# Changing a minibinder against a winged helix-turn-helix protein

The target is a winged helix-turn-helix domain-containing protein from Sunxiuqinia dokdonensis, possibly just one domain of it.

Target sequence: MIKADIGNTAGRIWQYLDKNGESTLADIKRDLMLRGSAVRMALGWLARENKIFFYGDEDNLSIILLY

Starting minibinder: DEEIIDKLESLAKEFSKKLEESPDALLVAEVILAEIKKLFAKVDEIAAKVGKSFQKQLDKIKKIKDPEEQRRAAIRLKDQLARFIHYYKQLANQ

Every structure and binding effect described here is computed, and none is measured.

## Trial 1: alanine in place of Phe54, threonine in place of Tyr87

The binder's Phe54, on helix 3, rests against the target's Ile64, and its Tyr87, on helix 4, against the target's Tyr55. With both changes, the modelled complex seems far more loosely bound. No reliable pose emerges. Shrinking both rings probably removes too much packing surface, though their effects can't be separated. The starting design remains the parent, the best so far.

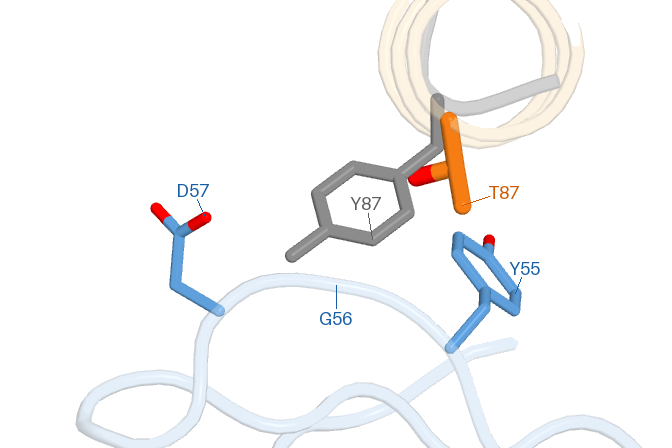
Threonine (orange) in place of Tyr87 (gray), with the target's Tyr55, Gly56 and Asp57 (blue). Dashes in these pictures mark polar contacts in a single prediction; the description keeps to bonds found in a majority of the models.

## Trial 2: leucine in place of Phe84, proline in place of Tyr87

Phe84 lies against the target's Phe53 and Tyr55, the ring Tyr87 also touches. Predicted affinity falls steeply, and the binder's placement becomes uncertain. Lost aromatic packing or proline's tendency to break helices could be responsible.

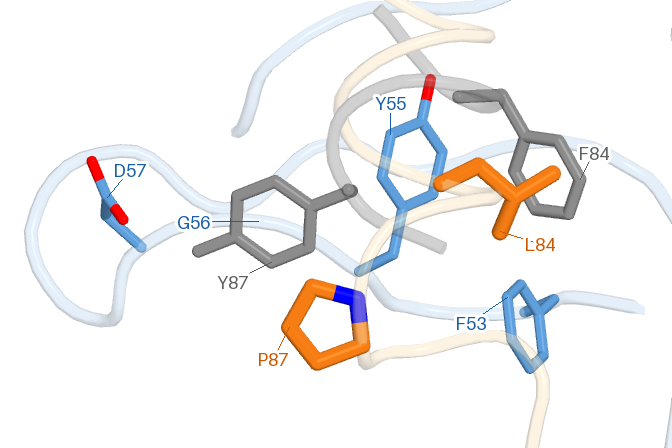
Leucine at 84 and proline at 87, with the target's Phe53, Tyr55, Gly56 and Asp57.

## Trial 3: tyrosine in place of Val50

Val50, on helix 3, meets the target's Ile64. The variant is predicted to be a badly compromised binder. It finds no convincing pose, perhaps because a large ring cannot fit where valine sits.

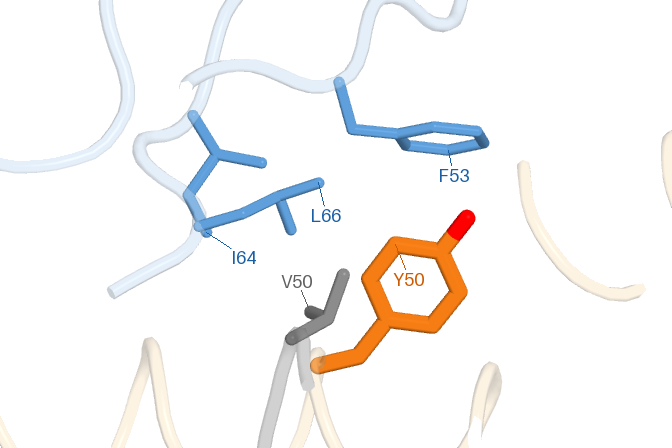
Tyrosine at 50, overlaid on the parent's pose, with the target's Phe53, Ile64 and Leu66.

## Trial 4: glutamine in place of Tyr87

Here Tyr87, the neighbor of the target's Tyr55, changes alone. Glutamine leaves predicted binding about the same. It still reaches Tyr55 and also touches the target's Gly56, so a ring seems dispensable in this setting. The parent stays.

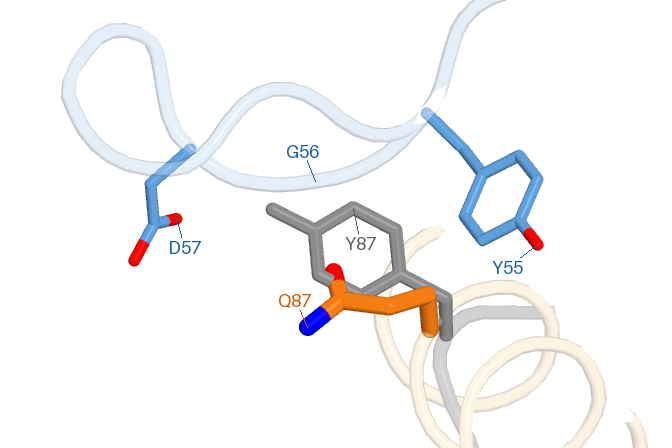
Glutamine at 87, with the target's Tyr55, Gly56 and Asp57.

## Trial 5: valine in place of Arg83

Arg83, on helix 4, forms a salt bridge with the target's Glu22. The variant's modelled grip loosens. Valine leans on the target's Tyr55 but cannot pair with a charge, and the binder's Gln57 and Gln80 give up hydrogen bonds to the target's backbone. Gains elsewhere apparently fail to compensate.

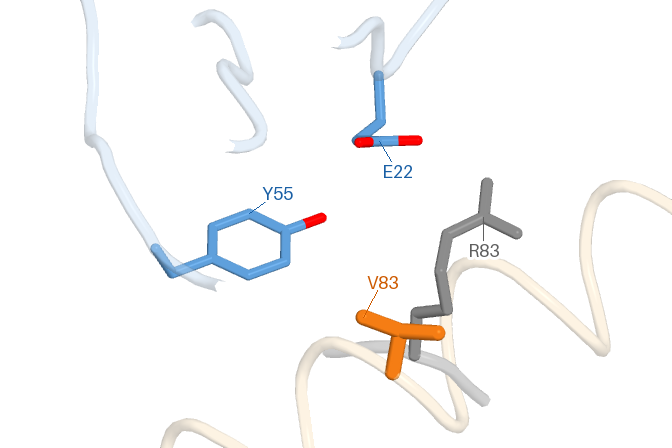
Valine at 83, with the target's Glu22 and Tyr55.

## Trial 6: lysine in place of Glu35

Glu35, on helix 2, has no lasting contact with the target. With lysine there, the computed complex seems more tightly bound. Lysine stays clear of the target too, so contacts don't explain the gain, though overall charge might matter. This variant becomes the parent.

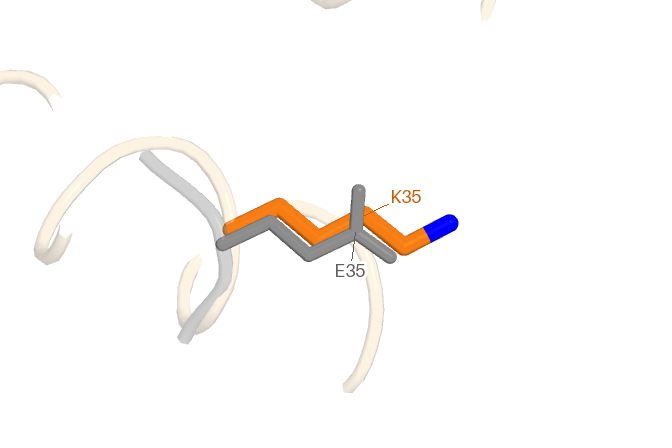
Lysine at 35, with no target residue near enough to draw.

## Trial 7: leucine in place of Phe54, histidine in place of Arg83

Phe54 covers the target's Ile64, while Arg83 pairs with its Glu22. As a result of these changes, predicted affinity decreases. Leucine only grazes Ile64. Histidine touches the target's Tyr55 and hydrogen-bonds to Glu22, but the salt bridge is gone. Either loss could matter.

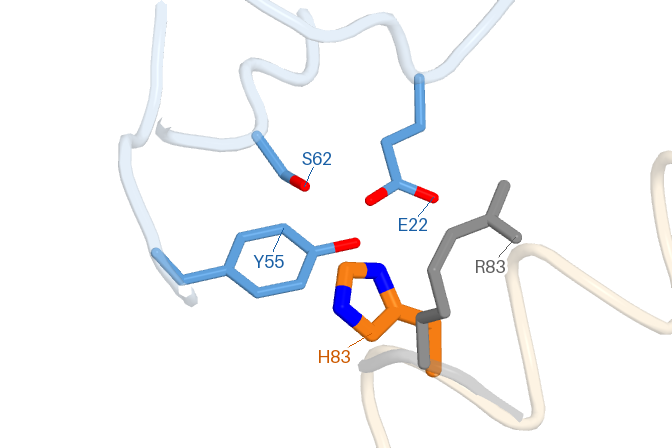
Histidine at 83, with the target's Glu22, Tyr55 and Ser62.

## Trial 8: asparagine in place of Arg83

This time the salt-bridge partner of the target's Glu22 changes alone. The variant behaves in the model as a much poorer binder. Asparagine hydrogen-bonds to the target's Ser62 instead, while the binder's Gln57 and Arg76 let go of the backbone at the target's Asp18 and Asn20, respectively. All three replacements suggest that arginine's reach and charge matter here.

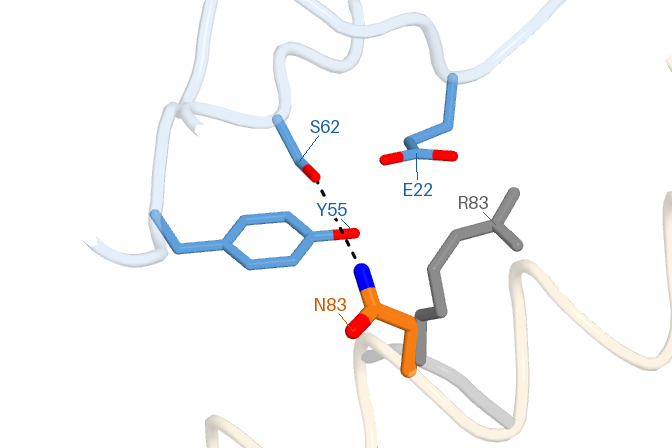
Asparagine at 83, with the target's Glu22, Tyr55 and Ser62.

## Trial 9: tyrosine in place of Phe54, glutamine in place of Arg76

Phe54 contacts the target's Ile64, and Arg76, on helix 4, lies against the target's Asn20 and hydrogen-bonds to its backbone. The pair strengthens predicted binding. Tyr54 rests on the target's Glu22 and hydrogen-bonds to it, while Gln76 merely brushes it. The binder's Gln57 shifts its backbone bonding to Glu22, and Lys49 and Arg83 pick up the target's Leu66 and Tyr55, respectively. The added hydroxyl is a plausible cause, though it isn't isolated. Both changes carry forward.

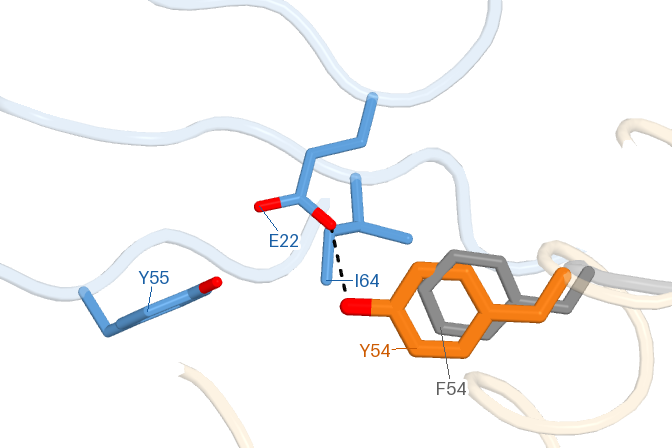
Tyrosine at 54, with the target's Glu22, Tyr55 and Ile64.

## Trial 10: glutamine in place of Lys42, arginine in place of Gln76

Lys42, on helix 2, makes no steady target contact, and Gln76 only skims the target's Glu22. The predicted grip tightens. Gln42 remains out of contact, but the restored Arg76 hydrogen-bonds to the backbone of the target's Asn20 and Glu22, and the binder's Gln57 settles against the target's Gly21. Arginine's reach may explain the gain, though position 42 could contribute. This is the new parent.

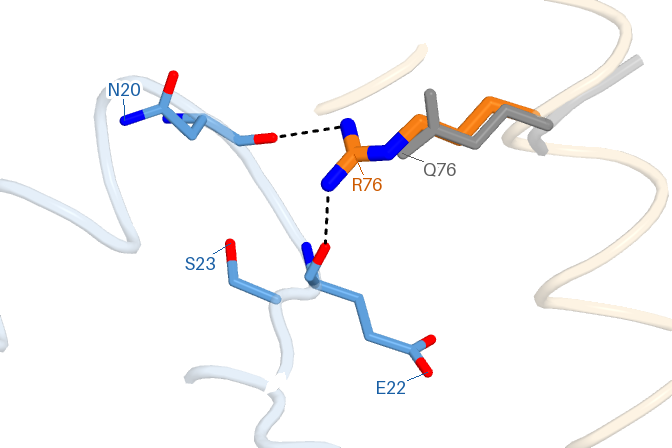
Arginine at 76, with the target's Asn20, Glu22 and Ser23.

## Trial 11: asparagine in place of Asp6, serine in place of His86

Neither Asp6, on helix 1, nor His86, on helix 4, steadily touches the target. With both changes, the modelled complex seems about as tightly bound. The replacements also stay off the interface, which probably explains the indifference. Neither is kept.

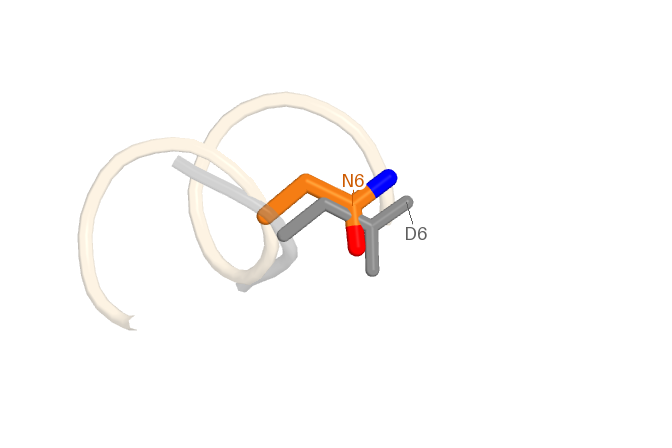
Asparagine at 6, with no target residue within drawing range.

## Trial 12: leucine in place of Tyr54, phenylalanine in place of Tyr87

Tyr54 holds the target's Glu22, and Tyr87 leans on its Tyr55. Computed affinity drops sharply. Phe87 touches the target's Tyr55 and Phe53, but Leu54 abandons Glu22 and hardly reaches the target's Ile64. The binder's Gln57 and Arg76 also release the Glu22 backbone, so losing that network is the likelier cause.

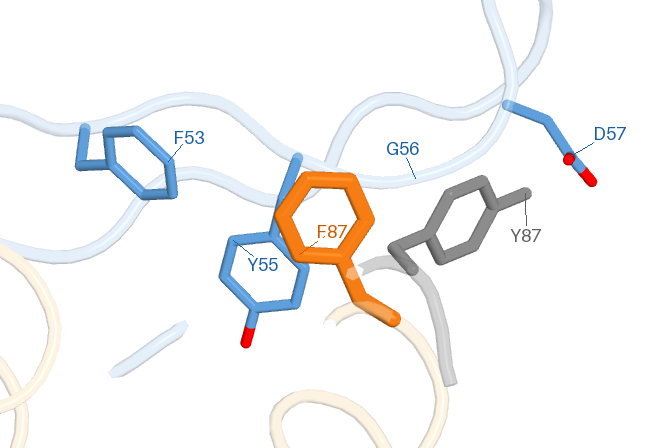
Phenylalanine at 87, with the target's Phe53, Tyr55, Gly56 and Asp57.

## Trial 13: leucine in place of Tyr54, methionine in place of Tyr87

The same tyrosines change, partners of the target's Glu22 and Tyr55. The variant is expected to be a severely compromised binder. No dependable pose appears. Leu54, shared with the previous trial, is a suspect, but methionine may add to the damage.

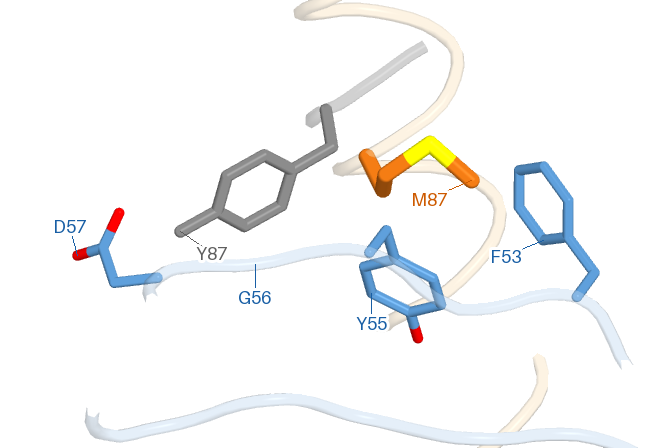
Methionine at 87, with the target's Phe53, Tyr55, Gly56 and Asp57.

## Trial 14: asparagine in place of Tyr54

Now Tyr54, bonded to the target's Glu22, changes alone. Asparagine weakens predicted binding. It makes no lasting target contact, and the binder's Gln57 and Arg76 again lose the Glu22 backbone, although other polar contacts form. Polarity seems insufficient without tyrosine's length and flat packing surface.

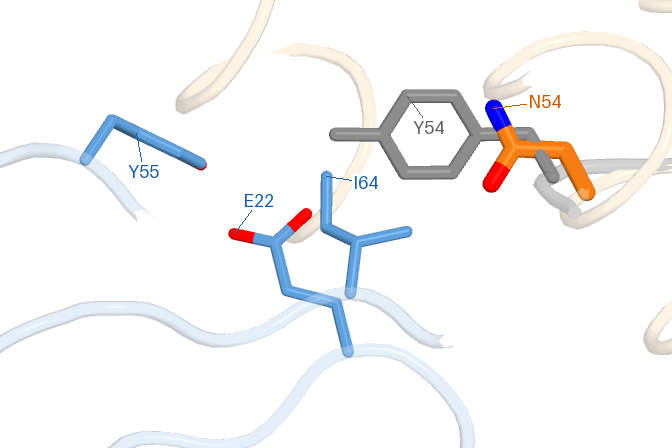
Asparagine at 54, with the target's Glu22, Tyr55 and Ile64.

## Trial 15: asparagine in place of Gln80, glutamine in place of Tyr87

Gln80, on helix 4, sits against the target's Glu22 and hydrogen-bonds to its backbone, while Tyr87 contacts the target's Tyr55. The modelled grip loosens greatly. Both replacements still touch those partners, but Asn80 and the binder's Gln57 lose their bonds to the Glu22 backbone, which may account for part of the drop.

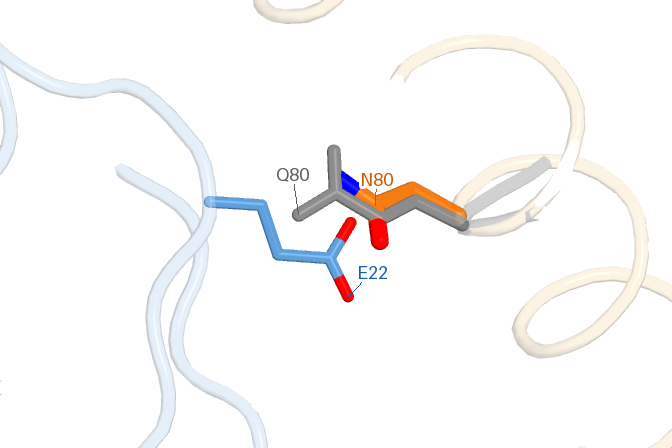
Asparagine at 80, with the target's Glu22.

## Trial 16: asparagine in place of Gln80

Gln80, with its bond to the backbone of the target's Glu22, now changes alone. The computed complex seems about as tightly bound as the parent's. Asn80 keeps the packing without the bond, so that bond looks expendable. The previous drop therefore points to Gln87 in this parent, or to the combination. The parent stays.

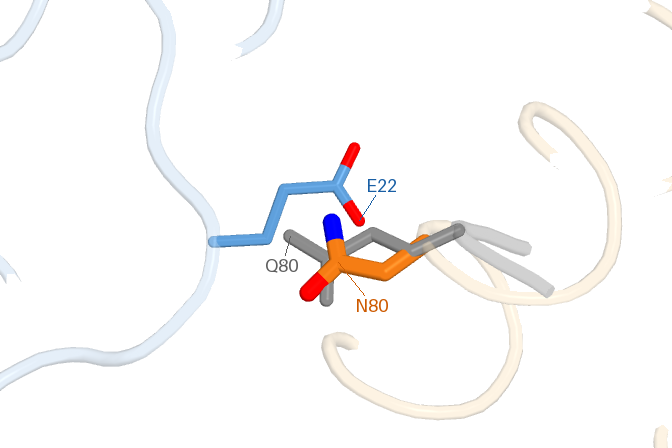
Asparagine in place of Gln80, with the target's Glu22.

## Trial 17: tyrosine in place of Val50, leucine in place of Tyr54

Val50 meets the target's Ile64, and Tyr54 its Glu22. Predicted affinity decreases greatly. Tyr50 reaches the target's Ile64 and Leu66, but Leu54 loses touch with the target, as the binder's Ile46 does with the target's Phe53. The bulky ring may displace helix 3, compounding the loss of Tyr54.

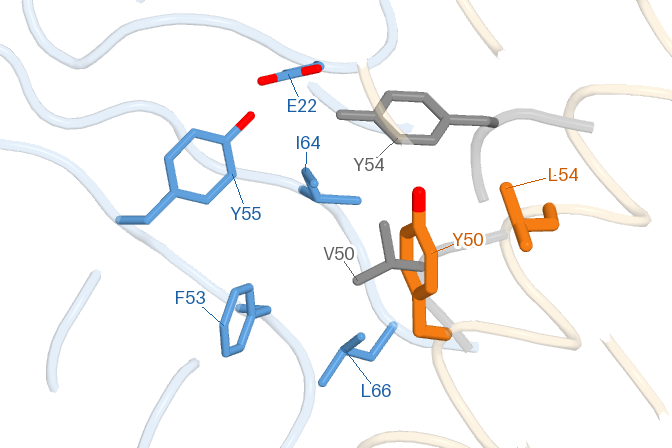
Tyrosine at 50 and leucine at 54, with the target's Glu22, Phe53, Tyr55, Ile64 and Leu66.

## Trial 18: arginine in place of Lys60, phenylalanine in place of Arg76

Lys60, on helix 3, touches the target's Lys19 and hydrogen-bonds to its Asp18 backbone. Arg76 binds the target's backbone at Asn20 and Glu22. The variant is predicted to be a poorer binder. Arg60 preserves lysine's contacts and adds a bond to the target's Tyr67. Phe76, whose ring cannot donate hydrogen bonds, falls out of contact and is the likelier culprit.

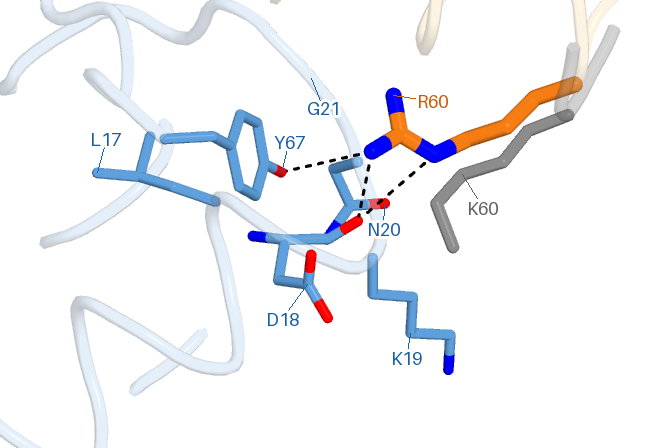
Arginine at 60, with the target's Leu17, Asp18, Lys19, Asn20, Gly21 and Tyr67.

## Trial 19: alanine in place of Val50, glutamine in place of Tyr87

Val50 and Tyr87 rest on the target's Ile64 and Tyr55, respectively. The pair weakens modelled binding. Alanine only brushes the target's Ile64 and Leu66, while glutamine contacts its Phe53 and Tyr55. Alanine may underfill the space, but glutamine could share the blame.

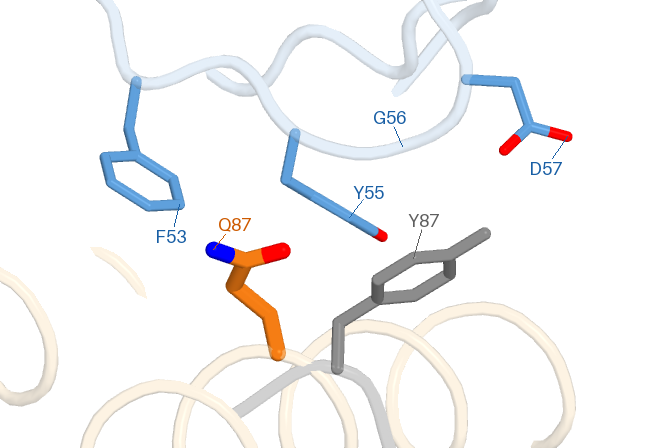
Glutamine at 87, with the target's Phe53, Tyr55, Gly56 and Asp57.

## What this target wants from a binder

The best design comes from trial 10. It differs from the start by Lys35, Gln42 and Tyr54, and is predicted to bind far better, with a confidently modelled interface.

Final sequence: DEEIIDKLESLAKEFSKKLEESPDALLVAEVILAKIKKLFAQVDEIAAKVGKSYQKQLDKIKKIKDPEEQRRAAIRLKDQLARFIHYYKQLANQ

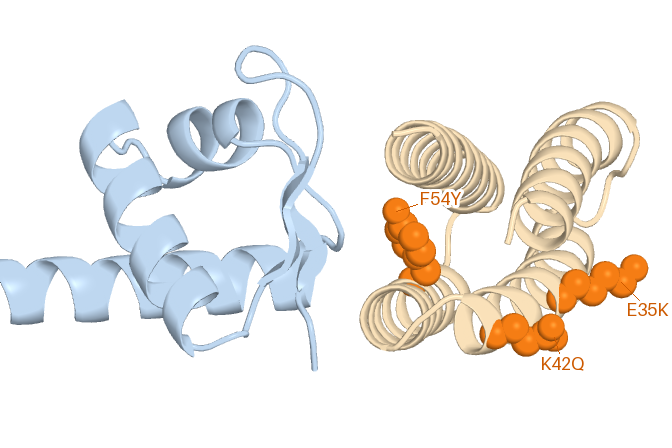
The final complex, with the target pale blue, the binder pale orange and the changed side chains as orange spheres.

The predictions favor long hydrogen-bonding side chains facing the target's stretch from Asp18 to Glu22. The binder's Tyr54 engages Glu22, while Gln57, Lys60, Arg76 and Gln80 bond to the target's backbone, with asparagine tolerated at 80 on its own. Arginine is also favored at 83, where it ends up touching the target's Tyr55 and hydrogen-bonding to its Ser62.

On the target's strands, the predictions favor well-fitted hydrophobic packing: compact Val50 against Ile64, Ile46 against Phe53, and the rings of Phe84 and Tyr87 against Tyr55. The binder's Lys49, Ser53 and Lys56 line the target's Leu65 to Tyr67. Away from the interface, lysine at 35 helps for reasons the contacts don't reveal.

The predictions argue against a bulky ring at 50 and shorter side chains at 54 or 83. Variants carrying alanine at 50, phenylalanine at 76 or proline at 87 also fare worse, though always alongside another change. Glutamine at 87 calls for caution, since it is neutral alone in the starting design but appears in weaker combinations later.